The target is Csl4, a component of the archaeal exosome complex.

Target sequence: MSVVPGTPLGTEEEYIPGANTVLEGSDIYASAVGEKNIREKVVRVNSKTNVPFMLKPGEVVVGRVAEIFEPVALIELQWRRDERGRQVWLPGYAVLHASNVKDAYVKNIHDEVKIGDLVRAKVVKIQRGDVELTVKERELGVLVAYCTKCRARMERKRGGFYCSNCEESEGRKIAEYGVEGFV

Starting binder sequence: DREEFIELYRAIRRSKNPEEAREVFSRFIRAFIRFKRAGSGDDEESRFIRRISRKIARAYLKKLQ

Backbone model:
């Protein structure tokens, strides 16, 4: 089914928001021209462009670490917030280079982020659809982490993350303000 | 497909300087995204692509010093 920006797609009780949608309260709307697609309760709009054309350098996004290829992490874009605080769900991927993780030398990016982590990052460059991110700033970094052993969501602790299931701590490049207001 | 990734591995190893290596690595990232979008599973071809991708990344790191 073809849709345009503003087309109602359903509610959060029916679906999980996906790419090219906007969540306002519990209502999900199309944010792009394309085809409505529902798969495993995720509603998205399949656009023919693979460029996140609503992104600009300086914008803050939330993404999930999809893969790590030292010295690069591949980030699956999730959402940004618009000027009214709505989650605008994003298509596509971005890259996080080890040099953009913190001001110190990062030998191994996998010491700072892990596959599955939810990260808050800032767009530094967009070039021919290639989105580059940074998490250098204090408020940028890992928001939500999962235990590498049992995959349980970990608790945010001072200086890191803690798995109560395994009773072990894990380090990350932490977003200073945690998950408050973004998760 | 596996042939594209084999060519990328050869290209990264043959690169003469960091600038050439970065160009090849960009091509690799785009190819890997296509692989992920194709609904990659845990079959033998997917495991091969993941293994060679790690080799490409390791080779890239060596070209950056």
């Amino acid at each position: 089914m073809s849709v345009v920006p503003g087309t109602p797609l359903g509610t959060e009780e029916e679906y999980i928001p996906g790419a090219n949608t906007v969540l306002e309260g519990s209502d999900i709307y199309a944010s792009a021209v394309g085809e409505k697609n529902i798969r495993e309760k995720v509603v998205r709009v399949n656009s023919k462009t693979n460029v996140p054309f609503m992104l600009k350098p300086g914008e803050v996004v939330v993404g999930r670490v999809a893969e790590i290829f030292e010295p690069v992490a591949l980030i699956e874009l999730q959402w940004r917030r618009d000027e009214r605080g709505r989650q605008v769900w994003l298509p596509g991927y971005a890259v996080l280079h080890a040099s953009n993780v913190k001001d110190a030398y990062v030998k191994n990016i996998h010491d700072e982020v892990k596959i599955g982590d939810l990260v808050r990052a800032k767009v530094v460059k967009i070039q021919r659809g290639d989105v580059e991110l940074t998490v250098k700033e204090r408020e940028l970094g890992v928001l939500v982490a999962y235990c590498t052993k049992c995959r349980a969501r970990m608790e945010r602790k001072r200086g890191g993350f803690y798995c109560s299931n395994c009773e072990e701590s894990e380090g990350r490049k932490i977003a200073e303000y945690g998950v408050e207001g973004f998760v | 497909d596996r042939e594209e990734f084999i060519e990328l591995y050869r290209a990264i190893r043959r690169s003469k300087n960091p600038e050439e290596a970065r160009e090849v690595f960009s091509r690799f990232i785009r190819a890997f995204i296509r692989f992920k979008r194709a609904g990659s599973g845990d079959d033998e071809e997917s495991r091969f692509i993941r293994r060679i991708s790690r080799k490409i990344a390791r080779a890239y790191l060596k070209k950056l010093q």

All structures and binding changes described here are computed predictions, not laboratory observations.

What does A57F, in the binder's third helix, do?

Prediction: A large loss. Ala57 rests against the target's Phe69, and with phenylalanine in its place the binder has no reliable bound position. There is probably too little room for a second ring.

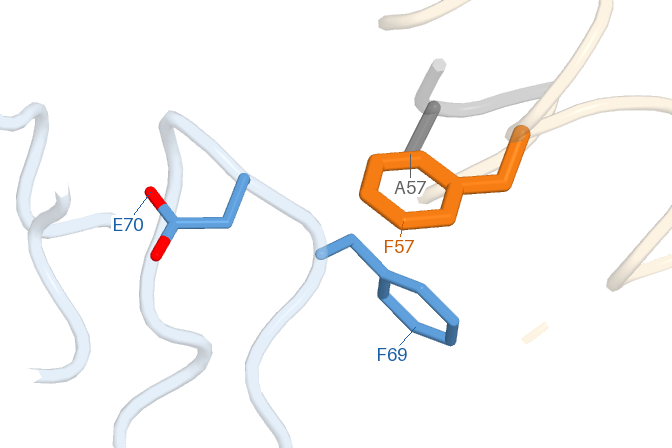
A57F beside target Phe69 and Glu70, with the old side chain in gray, the new one in orange and target residues in blue. Dashes in these pictures mark polar contacts in a single prediction; the discussion ignores those that don't recur across predictions.

What about A57S, paired with R30Q in helix 2?

Prediction: The pair is computed to be favorable and gives the new parent sequence. Ser57 is small enough to stay against target Phe69, and it adds a hydrogen bond to the backbone of target Glu70, which binder Leu61 now touches too. Gln30 trades arginine's salt bridge with target Asp130 for a hydrogen bond. Either mutation could account for the gain.

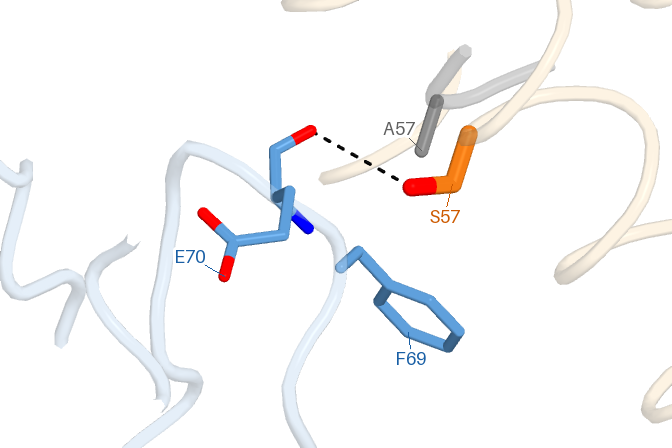
A57S with target Phe69 and Glu70.

How do two tyrosines in helix 2, F32Y and I33Y, fare?

Prediction: They are expected to be very damaging. Binder Phe32 lies against the target's Glu67, Phe69 and Leu74, and binder Ile33 against its Leu74 and Tyr93. The mutant cannot be placed with confidence. Added bulk and polarity may disturb this largely hydrophobic patch, with Ile33 undergoing the bigger change in shape.

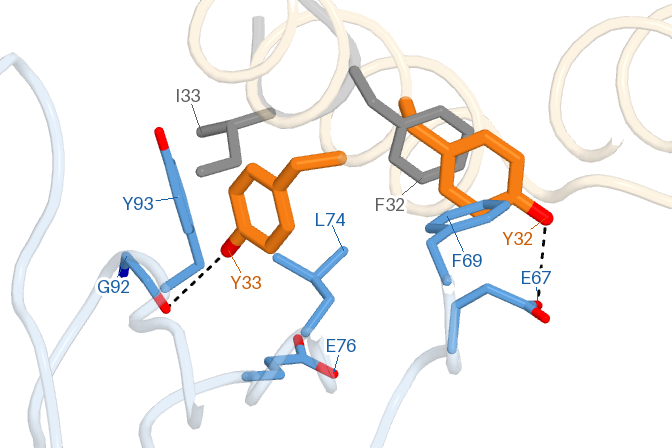
F32Y and I33Y among target residues including Phe69, Leu74 and Tyr93.

What follows from N17S in a loop, F28N in helix 2 and R54H in helix 3?

Prediction: A heavy loss, leaving no convincing complex. Asn17 has no lasting target contact, but Phe28 leans on target Phe69, while Arg54 forms a salt bridge with target Glu67 and a hydrogen bond to the backbone of target Ile68. Replacing an aromatic ring with a small polar amide is one plausible cause.

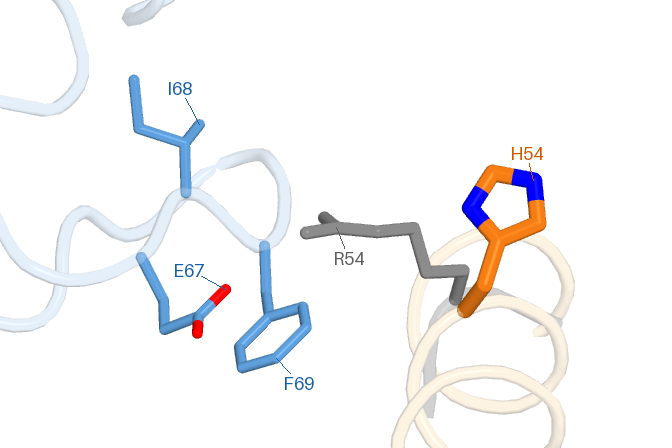
R54H laid onto the parent's pose, near target Glu67, Ile68 and Phe69.

Does S53N, alone in helix 3, make a difference?

Prediction: It is computed to be strongly unfavorable. Ser53 tucks against target Phe69, and with asparagine there the binder's placement becomes uncertain. Both side chains are polar, so size is the likelier problem.

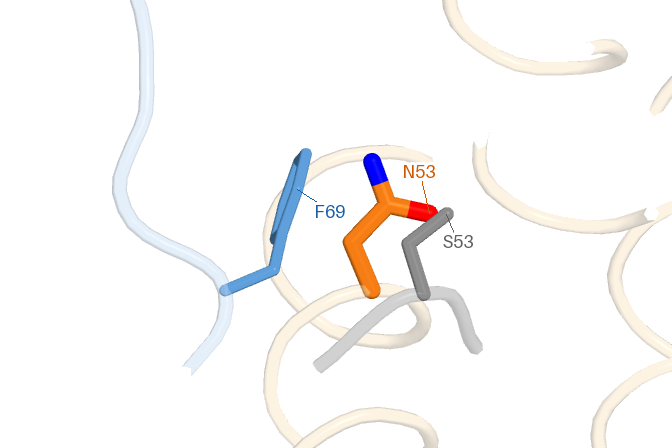
S53N next to target Phe69.

What happens when R37E reverses a charge in helix 2?

Prediction: A gain, and the mutation joins the parent sequence. Arg37 only grazes the target's Gly92 and Tyr93, whereas Glu37 settles against Tyr93. The shorter side chain may fit better along the ring, though charge could also matter. The gain comes even as binder Ser57 loses its hydrogen bond to target Glu70.

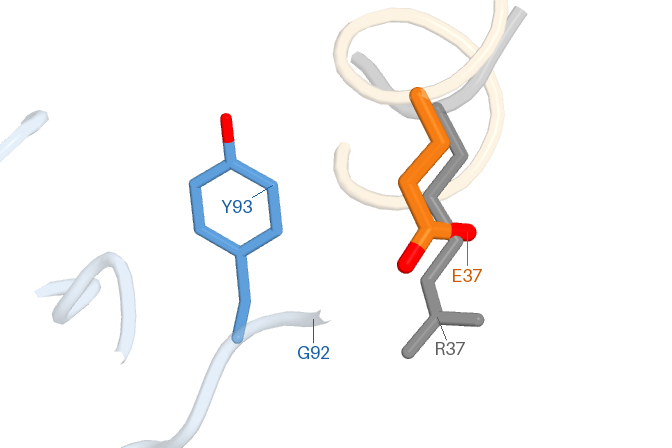
R37E beside target Gly92 and Tyr93.

How does helix 2 respond to F25V with Q30K?

Prediction: This design is expected to bind far more weakly. Phe25 covers the target's Phe69 and Val72, while the shorter valine makes no consistent contact. Lys30 replaces glutamine's hydrogen bond to target Asp130 with a salt bridge, which apparently cannot make up for the missing hydrophobic packing.

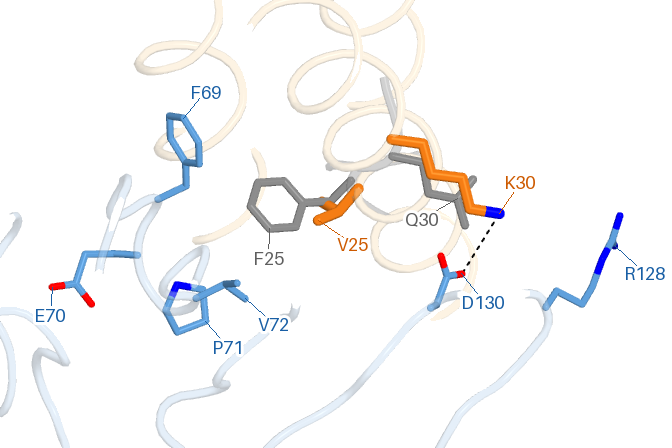
F25V and Q30K with target residues including Phe69, Val72 and Asp130.

And Q30R and K36L in helix 2, together with G41A in a loop?

Prediction: The combination is modelled as advantageous, and all three enter the parent sequence. Arg30 recovers its salt bridge with target Asp130 and lies against that residue. Leu36 gives up lysine's salt bridge to target Glu67 but stays on target Tyr93, a reasonable partner for a nonpolar side chain. Binder Ile29 also gains contact with target Leu74, while Ala41 makes no steady contact. No single mutation can be given the credit.

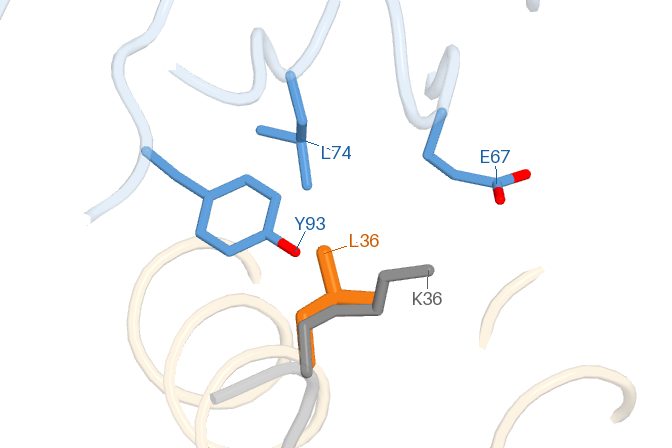
K36L with target Glu67, Leu74 and Tyr93.

What is the effect of F35M in helix 2 and D42T in the following loop?

Prediction: Both are tolerated, with no clear gain, so the parent sequence stays. Neither position engages the target steadily, before or after. Binder Ser57 regains its hydrogen bond to the backbone of target Glu70, suggesting that this bond is not decisive.

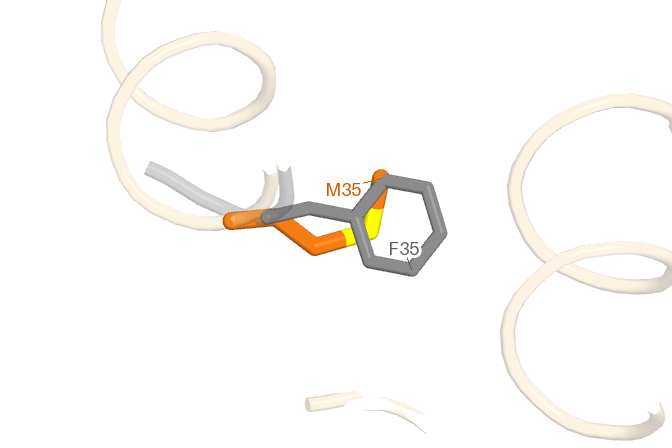
F35M, with no target residue close enough to draw.

Does P18K, at the start of helix 2, matter?

Prediction: Computed binding is essentially unchanged, and the mutation is not kept. Neither proline nor lysine holds a contact with the target here.

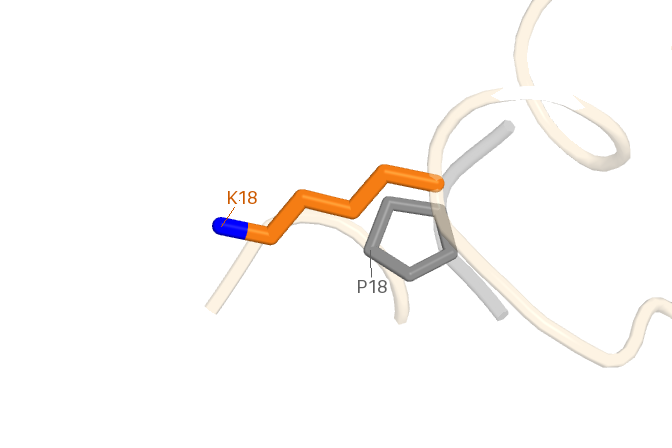
P18K, with no target residue within drawing range.

What comes of S53R and R54I, side by side in helix 3?

Prediction: A large loss, with no trustworthy bound arrangement. Both original residues touch target Phe69. Arginine probably overcrowds the serine's site, consistent with S53N, and isoleucine's side chain cannot reproduce the bonds from Arg54 to target Glu67 and Ile68.

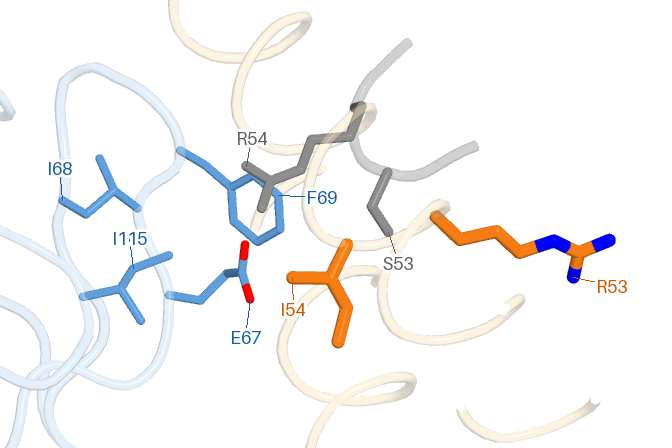
S53R and R54I laid onto the parent's pose, with target Glu67, Ile68, Phe69 and Ile115.

What if F32Y returns, this time with D43P at the start of helix 3?

Prediction: The pair is computed to be neutral and is not carried forward. Tyr32 meets the same target residues as phenylalanine, Glu67, Phe69 and Leu74, and position 43 stays out of the interface. This points to I33Y as the trouble in the double tyrosine design, although the parent sequence has changed since then.

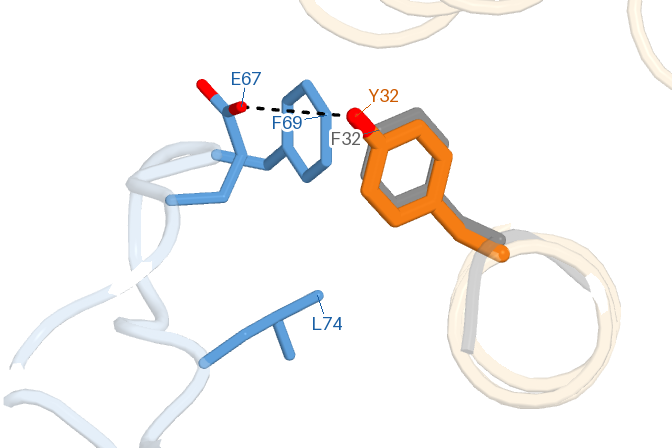
F32Y against target Glu67, Phe69 and Leu74.

How does the binder do with E37Y in helix 2 and Y60N in helix 3?

Prediction: The change is modelled as unfavorable. Tyr37 keeps the contact with target Tyr93, and it also touches target Gly92 and hydrogen bonds to its backbone. Meanwhile, Tyr60 sits on target Pro71 in the parent, but Asn60 merely brushes that residue and neighboring Glu70. Aromatic rings pair well with proline, so this loss may outweigh the new contacts.

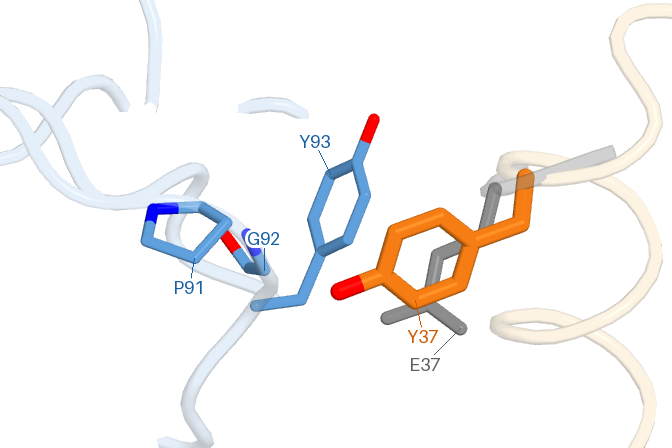
E37Y near target Pro91, Gly92 and Tyr93.

What about R13E in helix 1, combined with F32Y and R54H?

Prediction: All three are tolerated, and the parent sequence stands. Position 13 is off the interface, and Tyr32 again preserves its packing. His54 stays on target Phe69 but loses arginine's bonds to target Glu67 and Ile68. Those bonds seem dispensable here, which makes F28N the stronger suspect in the earlier design containing R54H.

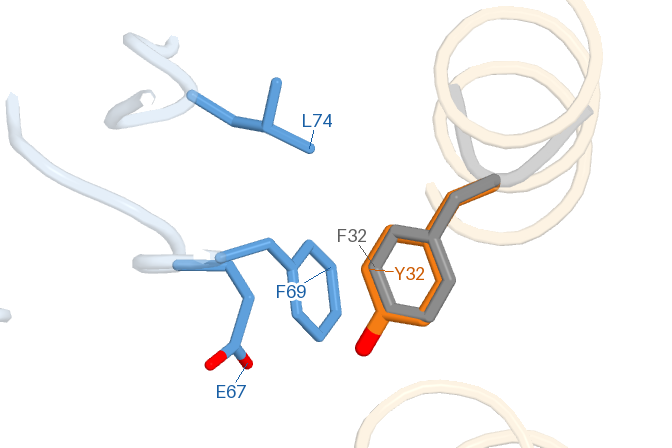
F32Y in this design, with target Glu67, Phe69 and Leu74.

Where do F28W in helix 2, plus R50L and R54Q in helix 3, lead?

Prediction: To a large computed loss. Trp28 and Gln54 still touch target Phe69, but Leu50 hardly reaches the target. Both salt bridges to target Glu67 disappear, as does the bond to target Ile68. Binder Phe25, Ile29 and Ile33 also lose contact with target Phe69, Val72 and Leu74, respectively. New contacts from binder Ser57 to target Glu70 and binder Leu61 to target Pro71 do not compensate. The bulky tryptophan may displace helix 2, and leaving Glu67 without a positive partner may add to the cost.

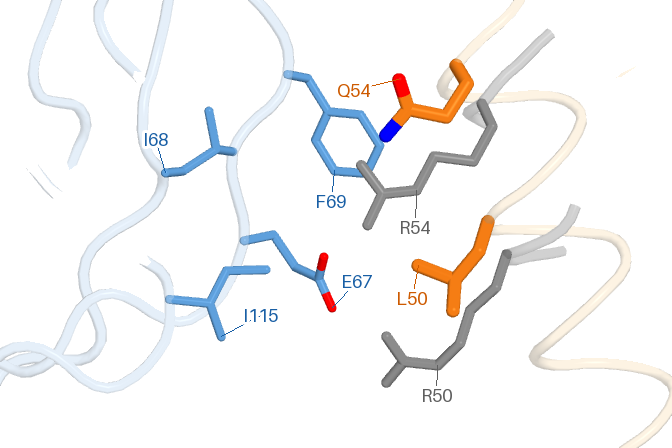
R54Q and R50L with target Glu67, Ile68, Phe69 and Ile115.

The best design overall is the one formed by Q30R, K36L and G41A. Since position 30 returns to arginine, it differs from the start by K36L, R37E, G41A and A57S. It is predicted to bind far better than the starting binder, with a confidently modelled interface.

Final binder sequence: DREEFIELYRAIRRSKNPEEAREVFSRFIRAFIRFLEAGSADDEESRFIRRISRKISRAYLKKLQ

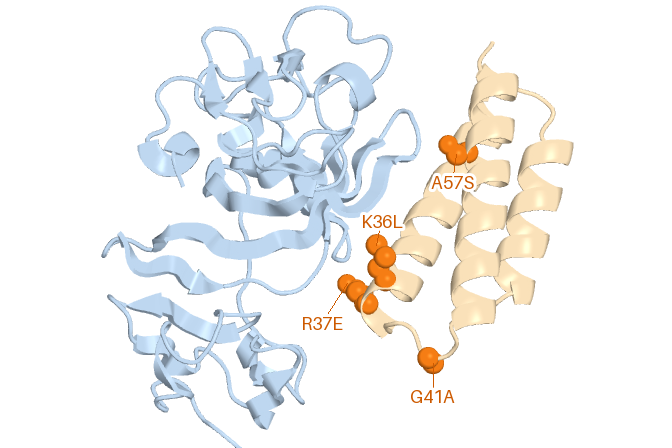
The final complex, with the target in pale blue, the binder in pale orange and side chains that differ from the start as orange spheres.

The predictions favor a binder that surrounds the target's Phe69 and covers the nearby Val72, Leu74 and Tyr93. On the binder, that means hydrophobic Phe25, Phe28, Ile29 and Ile33, phenylalanine or tyrosine at 32, and small residues such as serine at 53 and 57. Around this core, they favor Leu36 and Glu37 against target Tyr93, an aromatic ring at 60 against target Pro71, and Leu61 beside target Glu70. Arginines at 50 and 54 pair with target Glu67, though histidine can serve at 54, and arginine at 30 pairs with target Asp130.

The changes to avoid are larger side chains at binder positions 53 and 57 and, judging from combined mutations, tyrosine at 33, shrinking the rings at 25, 28 or 60, and removing both arginines near target Glu67 while enlarging position 28. An extra hydrogen bond or salt bridge does not appear to repay lost packing in these predictions.